# Mutating a minibinder against ribonuclease P protein component 2

The target is ribonuclease P protein component 2 from Halobacteria.

Target sequence: MKHLPKHLQPRYRYLAVEFTLAHERSVTREEFQKACWVSARQLLGDTGSANCGLQVVKFTFNNEHGKAIVRVRRNTESKARAAIACIAKISDTPAFIFIRGTSGTVRSCEEKYLHGPSL

Starting minibinder: HREREERRREREREREELREQFEEQVEELLDLKMELYREMRRERRGNGRGDGRHRRRIERIRKLIKRVRKRLKEKIKEFDEMMEEMERQQ

The predicted pose of the binder on its target:
């Protein structure tokens, strides 16, 4: 057994995500969360998407621009990044998704990637 | 015994190569989405020359995005099939 025990490994990574909509409308955290899950299922399949453990843990939306922090399991960061990058719409509204970066904590993610001006 | 170890190392190299190719495709997708956003903003502003250049560029970028998304899905399948084969050998 050459792996570290799981309780000694970091459990999660945090993705800083921004998005903008093609049209004026509001987007809730739940709508964004669903868009992430739908894209992950389409790209990775049911098992792959479940393994990501994808969860929106911070969400703000103002004037067609959204900022979010998405928590994923450590070993799924690359697949989760791809799934989020593949999002074409949120609900029925075309959206443009941007991933600003990743970190090991929510605080670091906000400080490094989400305190600046929006796109 | 030695042949099994060499085969295992070769599969590990193949897996890492697929992962690197996968991440390059993700970065290309993100770059293309930024380009699409910028081109669509330019078209909305009405600053075009009236020759349809922005529309053709937007269409080309959308086709590239579709192609990259397809490659990502194919690489996910390749990776999952490799992992399944490794599990059967145990």
């Amino acid at each position: 057994m050459k792996h570290l025990p799981k309780h000694l490994q970091p459990r999660y990574r945090y993705l800083a995500v921004e998005f903008t909509l093609a049209h004026e409308r509001s987007v809730t955290r739940e709508e964004f969360q669903k868009a992430c899950w739908v894209s992950a299922r389409q790209l990775l399949g049911d098992t792959g998407s479940a393994n990501c453990g994808l969860q929106v843990v911070k969400f703000t939306f103002n004037n067609e621009h959204g900022k979010a922090i998405v928590r994923v399991r450590r070993n799924t960061e690359s697949k989760a990044r791809a799934a989020i990058a593949c999002i074409a719409k949120i609900s029925d509204t075309p959206a443009f998704i941007f991933i600003r970066g990743t970190s090991g904590t929510v605080r670091s993610c906000e400080e490094k990637y989400l305190h600046g001006p929006s796109l | 015994h030695r042949e099994r170890e060499e085969r295992r190392r070769e599969r590990e190299r193949e897996r890492e190569e697929l992962r690197e190719q996968f991440e390059e495709q993700v970065e290309e997708l993100l770059d293309l989405k930024m380009e699409l956003y910028r081109e669509m903003r330019r078209e909305r502003r009405g600053n075009g020359r009236g020759d349809g250049r922005h529309r053709r560029r937007i269409e080309r970028i959308r086709k590239l995005i579709k192609r990259v998304r397809k490659r990502l899905k194919e690489k996910i399948k390749e990776f999952d099939e490799m992992m399944e084969e490794m599990e059967r050998q145990q």

All structures and binding effects here are model predictions, and experiments might show something different.

## Lys33 to Ile, Arg69 to Lys, Leu72 to His, Lys73 to Pro

Lys33, in the binder's first helix, hydrogen-bonded to the target backbone at Ala85 and Ile87. In its second helix, Arg69 and Lys73 bonded to the backbone of target Cys86 and Gln42, respectively, while Leu72 only grazed the surface.

The mutant was a far poorer predicted binder than the start, with no reliable placement on the target. Isoleucine cannot make lysine's side-chain hydrogen bonds and proline disrupts helices, so either could have contributed.

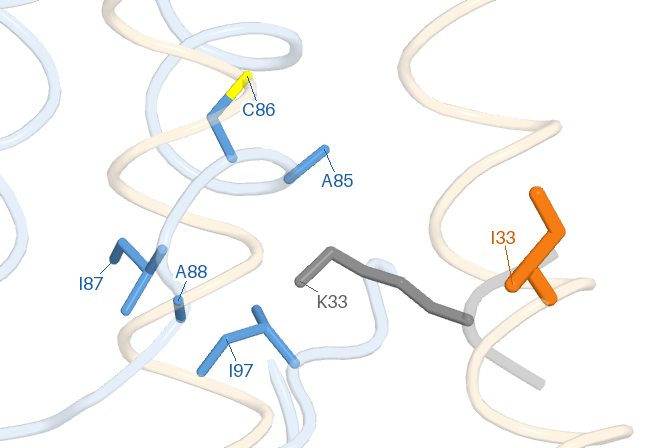
Lys33 to Ile, overlaid on the earlier pose near target Ala85, Ile87 and Ile97, with the old side chain gray, the new one orange and target residues blue. Throughout, dashed lines are the polar contacts of just the one model drawn; only those that persist from model to model count as bonds in the text.

## Val26 to Phe, Arg44 to Tyr, Leu72 to Met, Lys73 to Tyr

Binder Val26 rested against Arg81 and Ala82 on a target helix. Arg44 and Leu72 made only glancing contact, and Lys73 had its backbone bond to target Gln42.

Predicted binding was weaker. Phe26 kept the same partners, Met72 met target Ala82, Tyr73 lay on target Leu43, and Tyr44 remained peripheral. Binder Glu27, however, lost its salt bridge to target Arg81, and Leu30 left target Ala85. The added bulk may have crowded this helix-to-helix contact.

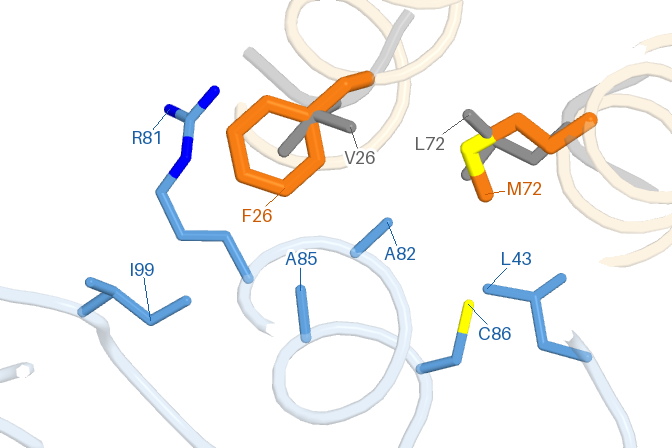
Val26 to Phe and Leu72 to Met, with target Leu43, Arg81 and Ala82.

## Met40 to Phe, Phe79 to Ile

Met40, in the first binder helix, lay against Phe96 on a target strand. Phe79, in the second, just brushed target Lys79.

This pair was predicted to improve binding and became the best design so far. Phe40 kept the Phe96 contact and also reached Ala22 in a target loop, whereas Ile79 had no lasting partner. A broad, rigid ring probably covered this nonpolar patch better than flexible methionine, although neither mutation was tried alone.

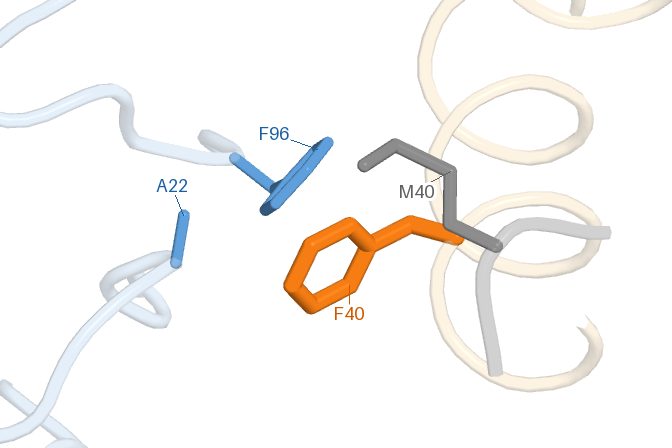
Met40 to Phe, with target Ala22 and Phe96.

## Tyr37 to Glu, Phe40 to Tyr, Arg69 to Ile, Lys73 to Tyr

Binder Tyr37 covered Thr20, Phe96 and Phe98 on the target's strands, beside the newly introduced Phe40. Arg69 leaned on target Cys86, and Lys73 bonded to target Gln42.

Predicted binding hardly moved, and the mutations were not kept. Glu37 still touched both target phenylalanines, Tyr40 held Phe96 without Ala22, Ile69 stayed on Cys86, and Tyr73 met Leu43. Retaining a ring at 40 and much of the packing may have sufficed.

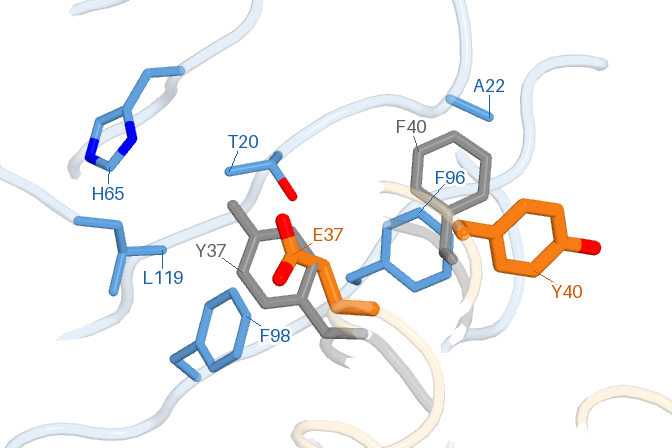
Tyr37 to Glu and Phe40 to Tyr, with target Thr20, Ala22, Phe96 and Phe98.

## Phe22 to Trp, Tyr37 to Leu, Phe40 to Lys, Arg69 to Tyr

Binder Phe22 sat against Ser78, Lys79 and Ala82 of the target helix. Tyr37 and Phe40 shared target Phe96, and Arg69 touched target Cys86.

The combination was computed to be strongly unfavorable. Trp22 and Tyr69 gained hydrogen bonds to the target backbone, but Leu37 lost target Thr20 and Lys40 lost target Ala22. Binder Arg44 also lost a salt bridge to target Glu64. The new bonds presumably could not offset removing both rings over Phe96 and placing a positive charge there.

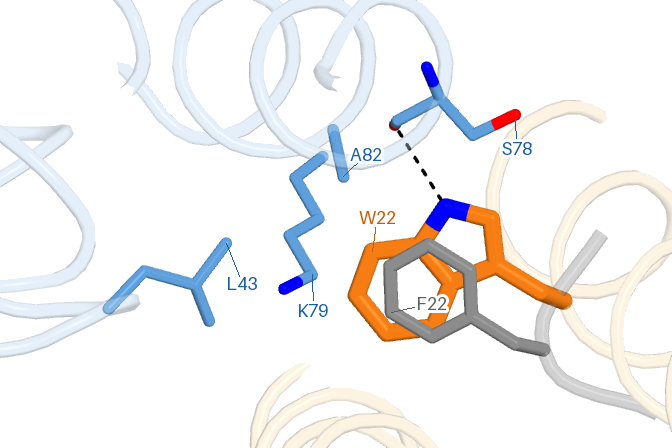
Phe22 to Trp, with target Ser78, Lys79 and Ala82.

## Glu27 to Thr, Leu29 to Pro, Met34 to Gly, Leu72 to Asn

Along the first binder helix, Glu27 paired with target Arg81, Leu29 touched target Ala85 and Cys86, and Met34 lay on target Phe98. Leu72 was at the interface's edge.

These mutations were predicted to impair binding severely. The binder shifted, with Thr27 and Pro29 disengaged and Gly34 scarcely reaching Phe98, although Asn72 met target Leu43. Proline and glycine both destabilize helices, which probably undermined the main binding surface.

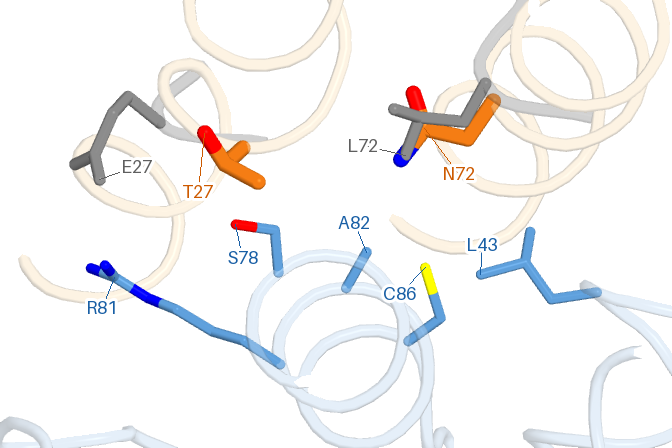
Leu72 to Asn and Glu27 to Thr, with target Leu43, Arg81 and Ala82.

## Lys33 to Trp, Tyr37 to Trp, Arg44 to His, Leu72 to Met

Binder Lys33 bonded to the target backbone, Tyr37 covered the strands, and Arg44 paired with Glu64 in a target loop. Leu72 made little contact.

The result was a much poorer predicted binder, and no dependable pose emerged. Tryptophans on successive helical turns may have been too large, and Trp33 could hardly have reproduced the bonding of lysine's amino group.

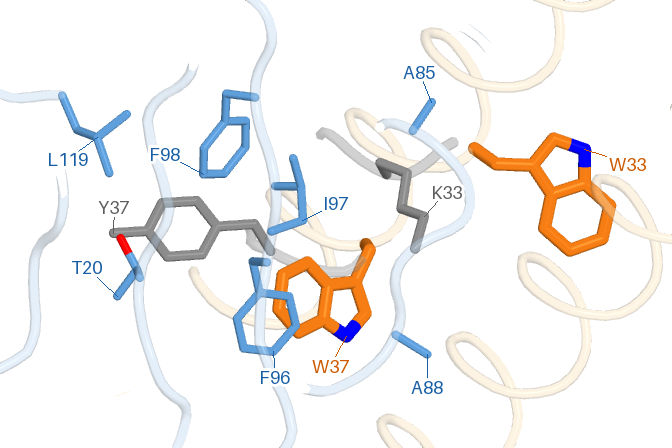
Lys33 to Trp and Tyr37 to Trp, overlaid on the earlier pose near target Thr20, Ala85, Phe96 and Phe98.

## Glu27 to Tyr, Met34 to Pro, Tyr37 to Asn, Arg69 to Gln

Binder Glu27 formed the salt bridge to target Arg81, Met34 and Tyr37 shared target Phe98, and Arg69 rested on target Cys86.

Predicted binding was much weaker. The contacts gave little explanation, since all of those partners were retained, Tyr27 hydrogen-bonded to Arg81, and Asn37 bonded to target Thr20. Pro34 was a likely culprit, because proline lacks the backbone NH needed in mid-helix.

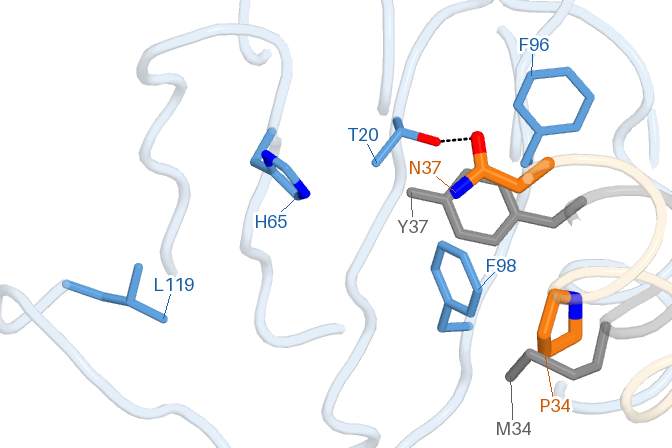
Tyr37 to Asn and Met34 to Pro, with target Thr20, Phe96 and Phe98.

## Glu23 to Asp, Glu27 to Gln

Both binder glutamates formed salt bridges with target Arg81, and Glu23 also hydrogen-bonded to target Ser78.

The pair was computed to be roughly neutral and was not adopted. Asp23 kept the Ser78 bond, and Gln27 hydrogen-bonded to Arg81. Both salt bridges had gone, suggesting that polar contact was enough at this site.

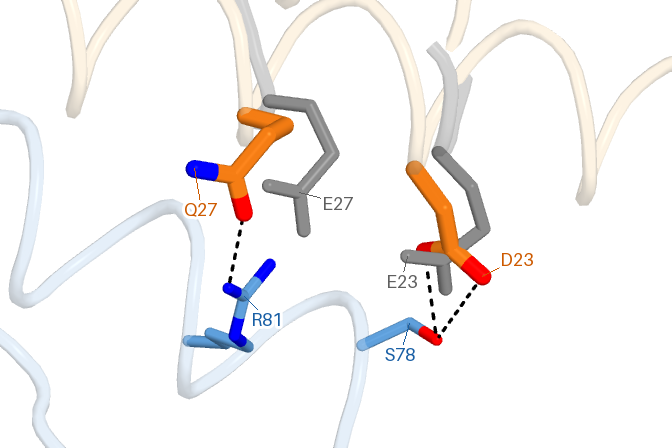
Glu23 to Asp and Glu27 to Gln, with target Ser78 and Arg81.

## Leu30 to Phe, Arg44 to Tyr

Binder Leu30 spanned Ala85 on the target helix and Ile99 on the neighboring strand. Arg44 had its salt bridge to target Glu64.

This mutant was neither a better nor a poorer predicted binder, so it was set aside. Phe30 added contact with target Phe98, while Tyr44 disengaged. A gain and a loss may have canceled, or both may have been minor.

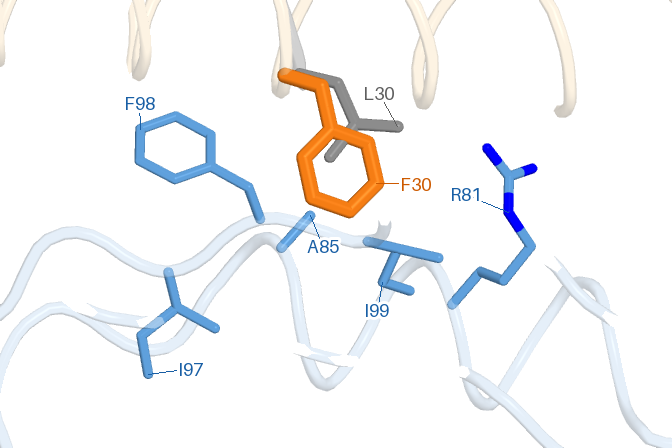
Leu30 to Phe, with target Ala85, Phe98 and Ile99.

## Phe40 to Ile, Ile76 to Leu

Binder Phe40 covered target Ala22 and Phe96. Ile76, in the second helix, sat against target Leu43 and Leu44.

Together the mutations were predicted to impair binding greatly. Leu76 retained its partners and added target Lys79, but Ile40 touched only Phe96. Losing the ring seemed the likelier cause, as a short, branched side chain offers less flat surface.

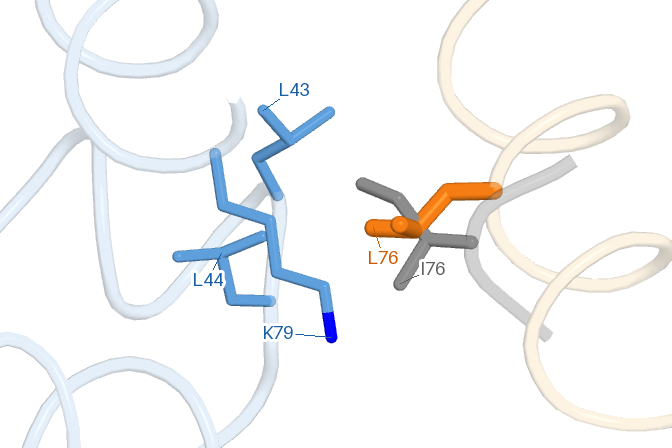
Ile76 to Leu, with target Leu43, Leu44 and Lys79.

## Phe22 to Lys, Val26 to Ser, Leu29 to Phe, Lys33 to Arg

Binder Phe22, Val26 and Leu29 formed a nonpolar stripe along the target helix from Ser78 to Cys86, followed by Lys33 with its backbone bonds.

The set was computed to be highly unfavorable, and the binder could not be placed with confidence. Lys22 and Ser26 made much of the stripe polar, while Phe29 and Arg33 added bulk. With so much changed, whether arginine alone could replace Lys33 remained open.

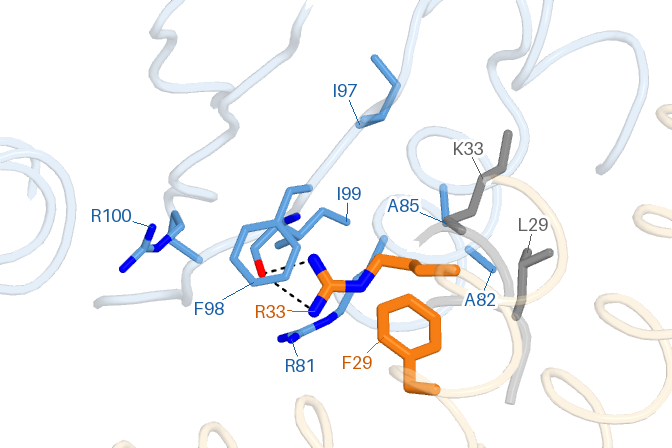
Lys33 to Arg and Leu29 to Phe, overlaid on the earlier pose near target Ala82, Ala85 and Ile97.

## Phe22 to Val, Phe40 to Leu

These binder rings lay far apart on the first helix, Phe22 against target Ser78, Lys79 and Ala82, and Phe40 against target Ala22 and Phe96.

The mutant was a poorer predicted binder. Val22 only skimmed Ser78, and Leu40 lost Ala22. The smaller side chains apparently left both patches less covered, despite some added packing from the second helix.

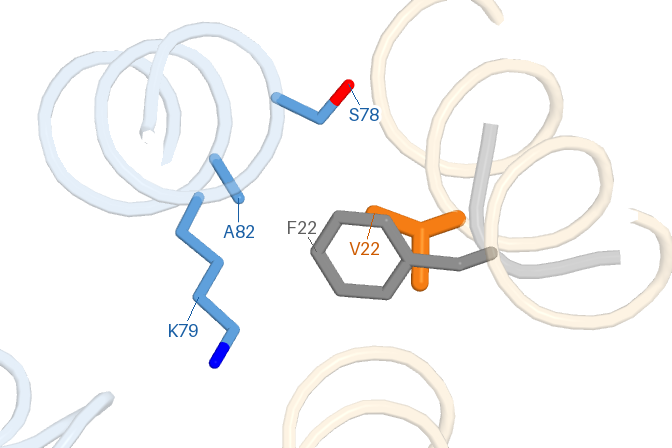
Phe22 to Val, with target Ser78, Lys79 and Ala82.

## Leu30 to Val, Lys33 to Glu, Leu36 to Lys, Leu72 to Ile

Binder Leu30 touched target Ala85 and Ile99, Lys33 bonded to the backbone nearby, and Leu36 lay on target Phe96. Leu72 grazed target Leu43 and Ala82.

Predicted binding became far weaker. Val30 and Glu33 hardly reached the target, although Lys36 stayed on Phe96 and Ile72 settled against Leu43. Valine was probably too short, and a carboxylate cannot donate hydrogen bonds to backbone carbonyls as lysine does.

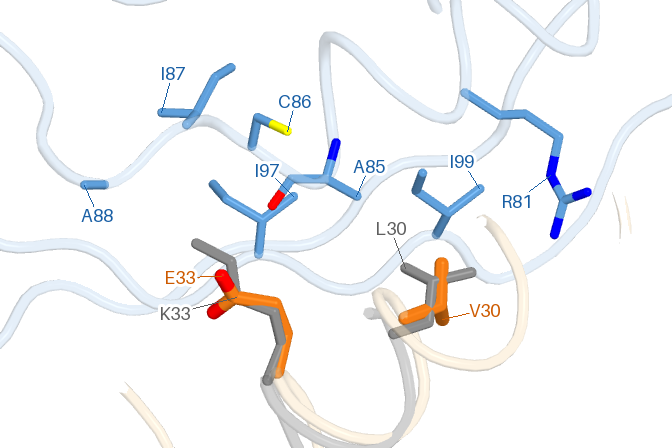
Lys33 to Glu and Leu30 to Val, with target Ala85, Ile87, Ile97 and Ile99.

## Met34 to Glu, Ile76 to Val

Binder Met34 rested on target Phe98, and Ile76 on target Leu43 and Leu44.

Predicted binding was essentially unchanged, and neither mutation was carried forward. Glu34 kept Phe98 and formed a salt bridge with target Arg100, while Val76 lost Leu43. The new charge pair may have balanced the reduced packing.

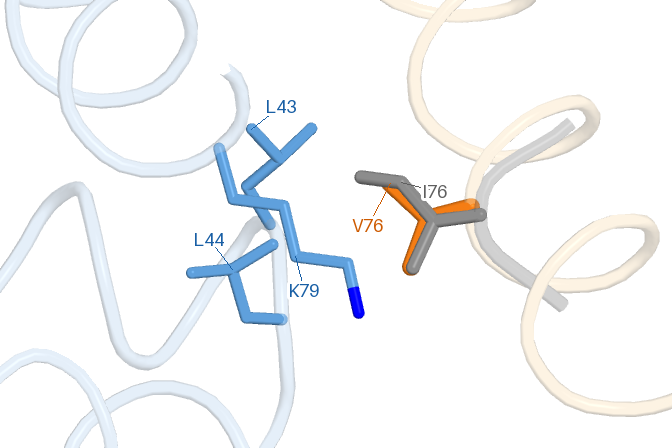
Ile76 to Val, with target Leu43, Leu44 and Lys79.

## Met34 to Ile, Phe40 to Leu

Binder Met34 and Phe40 contacted the target's strand phenylalanines, Phe98 and Phe96 respectively, with Phe40 also reaching Ala22.

This pair was computed to be very unfavorable. Ile34 kept Phe98, and Leu40 again touched only Phe96. That fit a preference for a ring at 40, but the contacts did not explain why the drop exceeded that of the earlier Leu40 mutant.

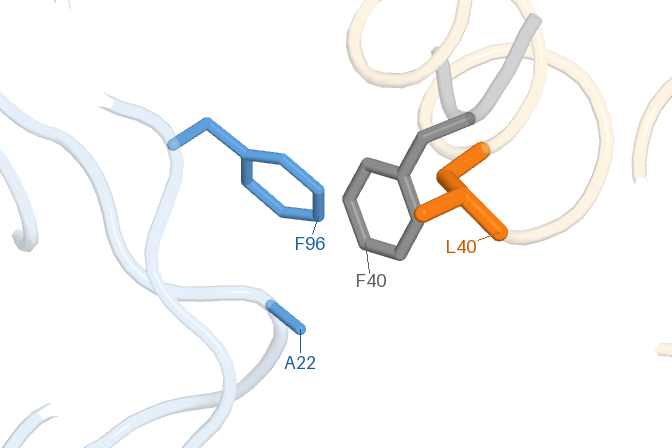
Phe40 to Leu, with target Ala22 and Phe96.

## Glu23 to Asp, Leu30 to Gln, Ile65 to Val, Arg71 to Lys

Binder Glu23 engaged target Ser78 and Arg81, and Leu30 lay on target Ala85 and Ile99. Ile65 and Arg71, in the second helix, had no persistent target contacts.

Predicted binding was stronger, and all four mutations were kept. Gln30 still lay against Ile99 and now hydrogen-bonded to its backbone. Asp23 retained both partners, Val65 met target Cys86 and Ala88, and Lys71 stayed clear.

Elsewhere, binder Lys33 traded its backbone bond to target Ile87 for one to Ile97, and Arg41 bonded to the backbone of target Leu119. The binder's Glu27 lost its salt bridge, and its Leu36 left Phe96. Glutamine's amide may have satisfied an exposed backbone group on the strand, which leucine cannot do, but its contribution was not isolated.

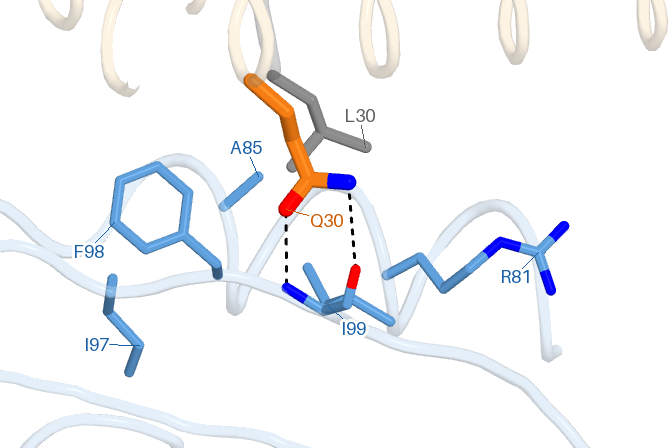
Leu30 to Gln, with target Ala85, Phe98 and Ile99.

## The final design and what the target favors

That mutant was the best overall, a far better predicted binder than the start, with a confidently modelled interface. It carried Glu23 to Asp, Leu30 to Gln, Met40 to Phe, Ile65 to Val, Arg71 to Lys and Phe79 to Ile.

Final sequence: HREREERRREREREREELREQFDEQVEELQDLKMELYREFRRERRGNGRGDGRHRRRIERIRKLVKRVRKKLKEKIKEIDEMMEEMERQQ

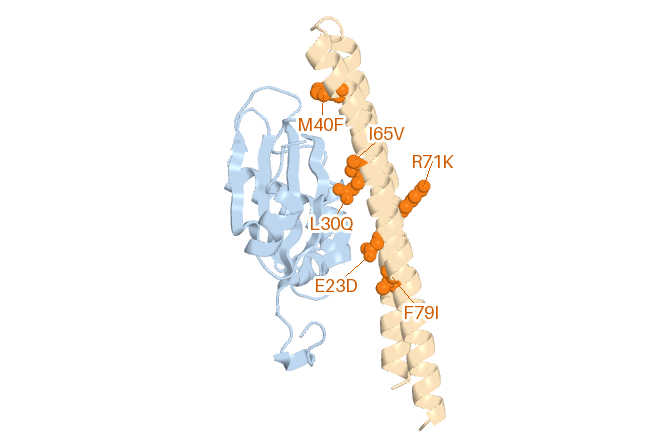
The final complex, with the target pale blue, the binder pale orange and the side chains that differ from the start as orange spheres.

The predictions favored a first binder helix running across both the target's Ser78–Cys86 helix and its strands. On the helical side, that meant nonpolar Phe22, Val26 and Leu29, plus a polar residue at 23 for target Ser78 and Arg81. In the middle, they favored side chains that bond to target backbone: Gln30 and especially Lys33, which was replaced only in mutants that fared far worse. Over target Phe96, they favored an aromatic ring at 40.

The second helix added Val65 and Arg69 near target Cys86, and Lys73 and Ile76 near target Leu43. Positions 69, 73 and 76 tolerated some substitutions, as did 27, 34, 37 and 44.

The predictions argued against proline or glycine within the helices, lysine or branched aliphatic residues at 40, and making the stripe at 22 and 26 polar or crowding it. Because mutations always came in groups, each of these preferences remains an inference.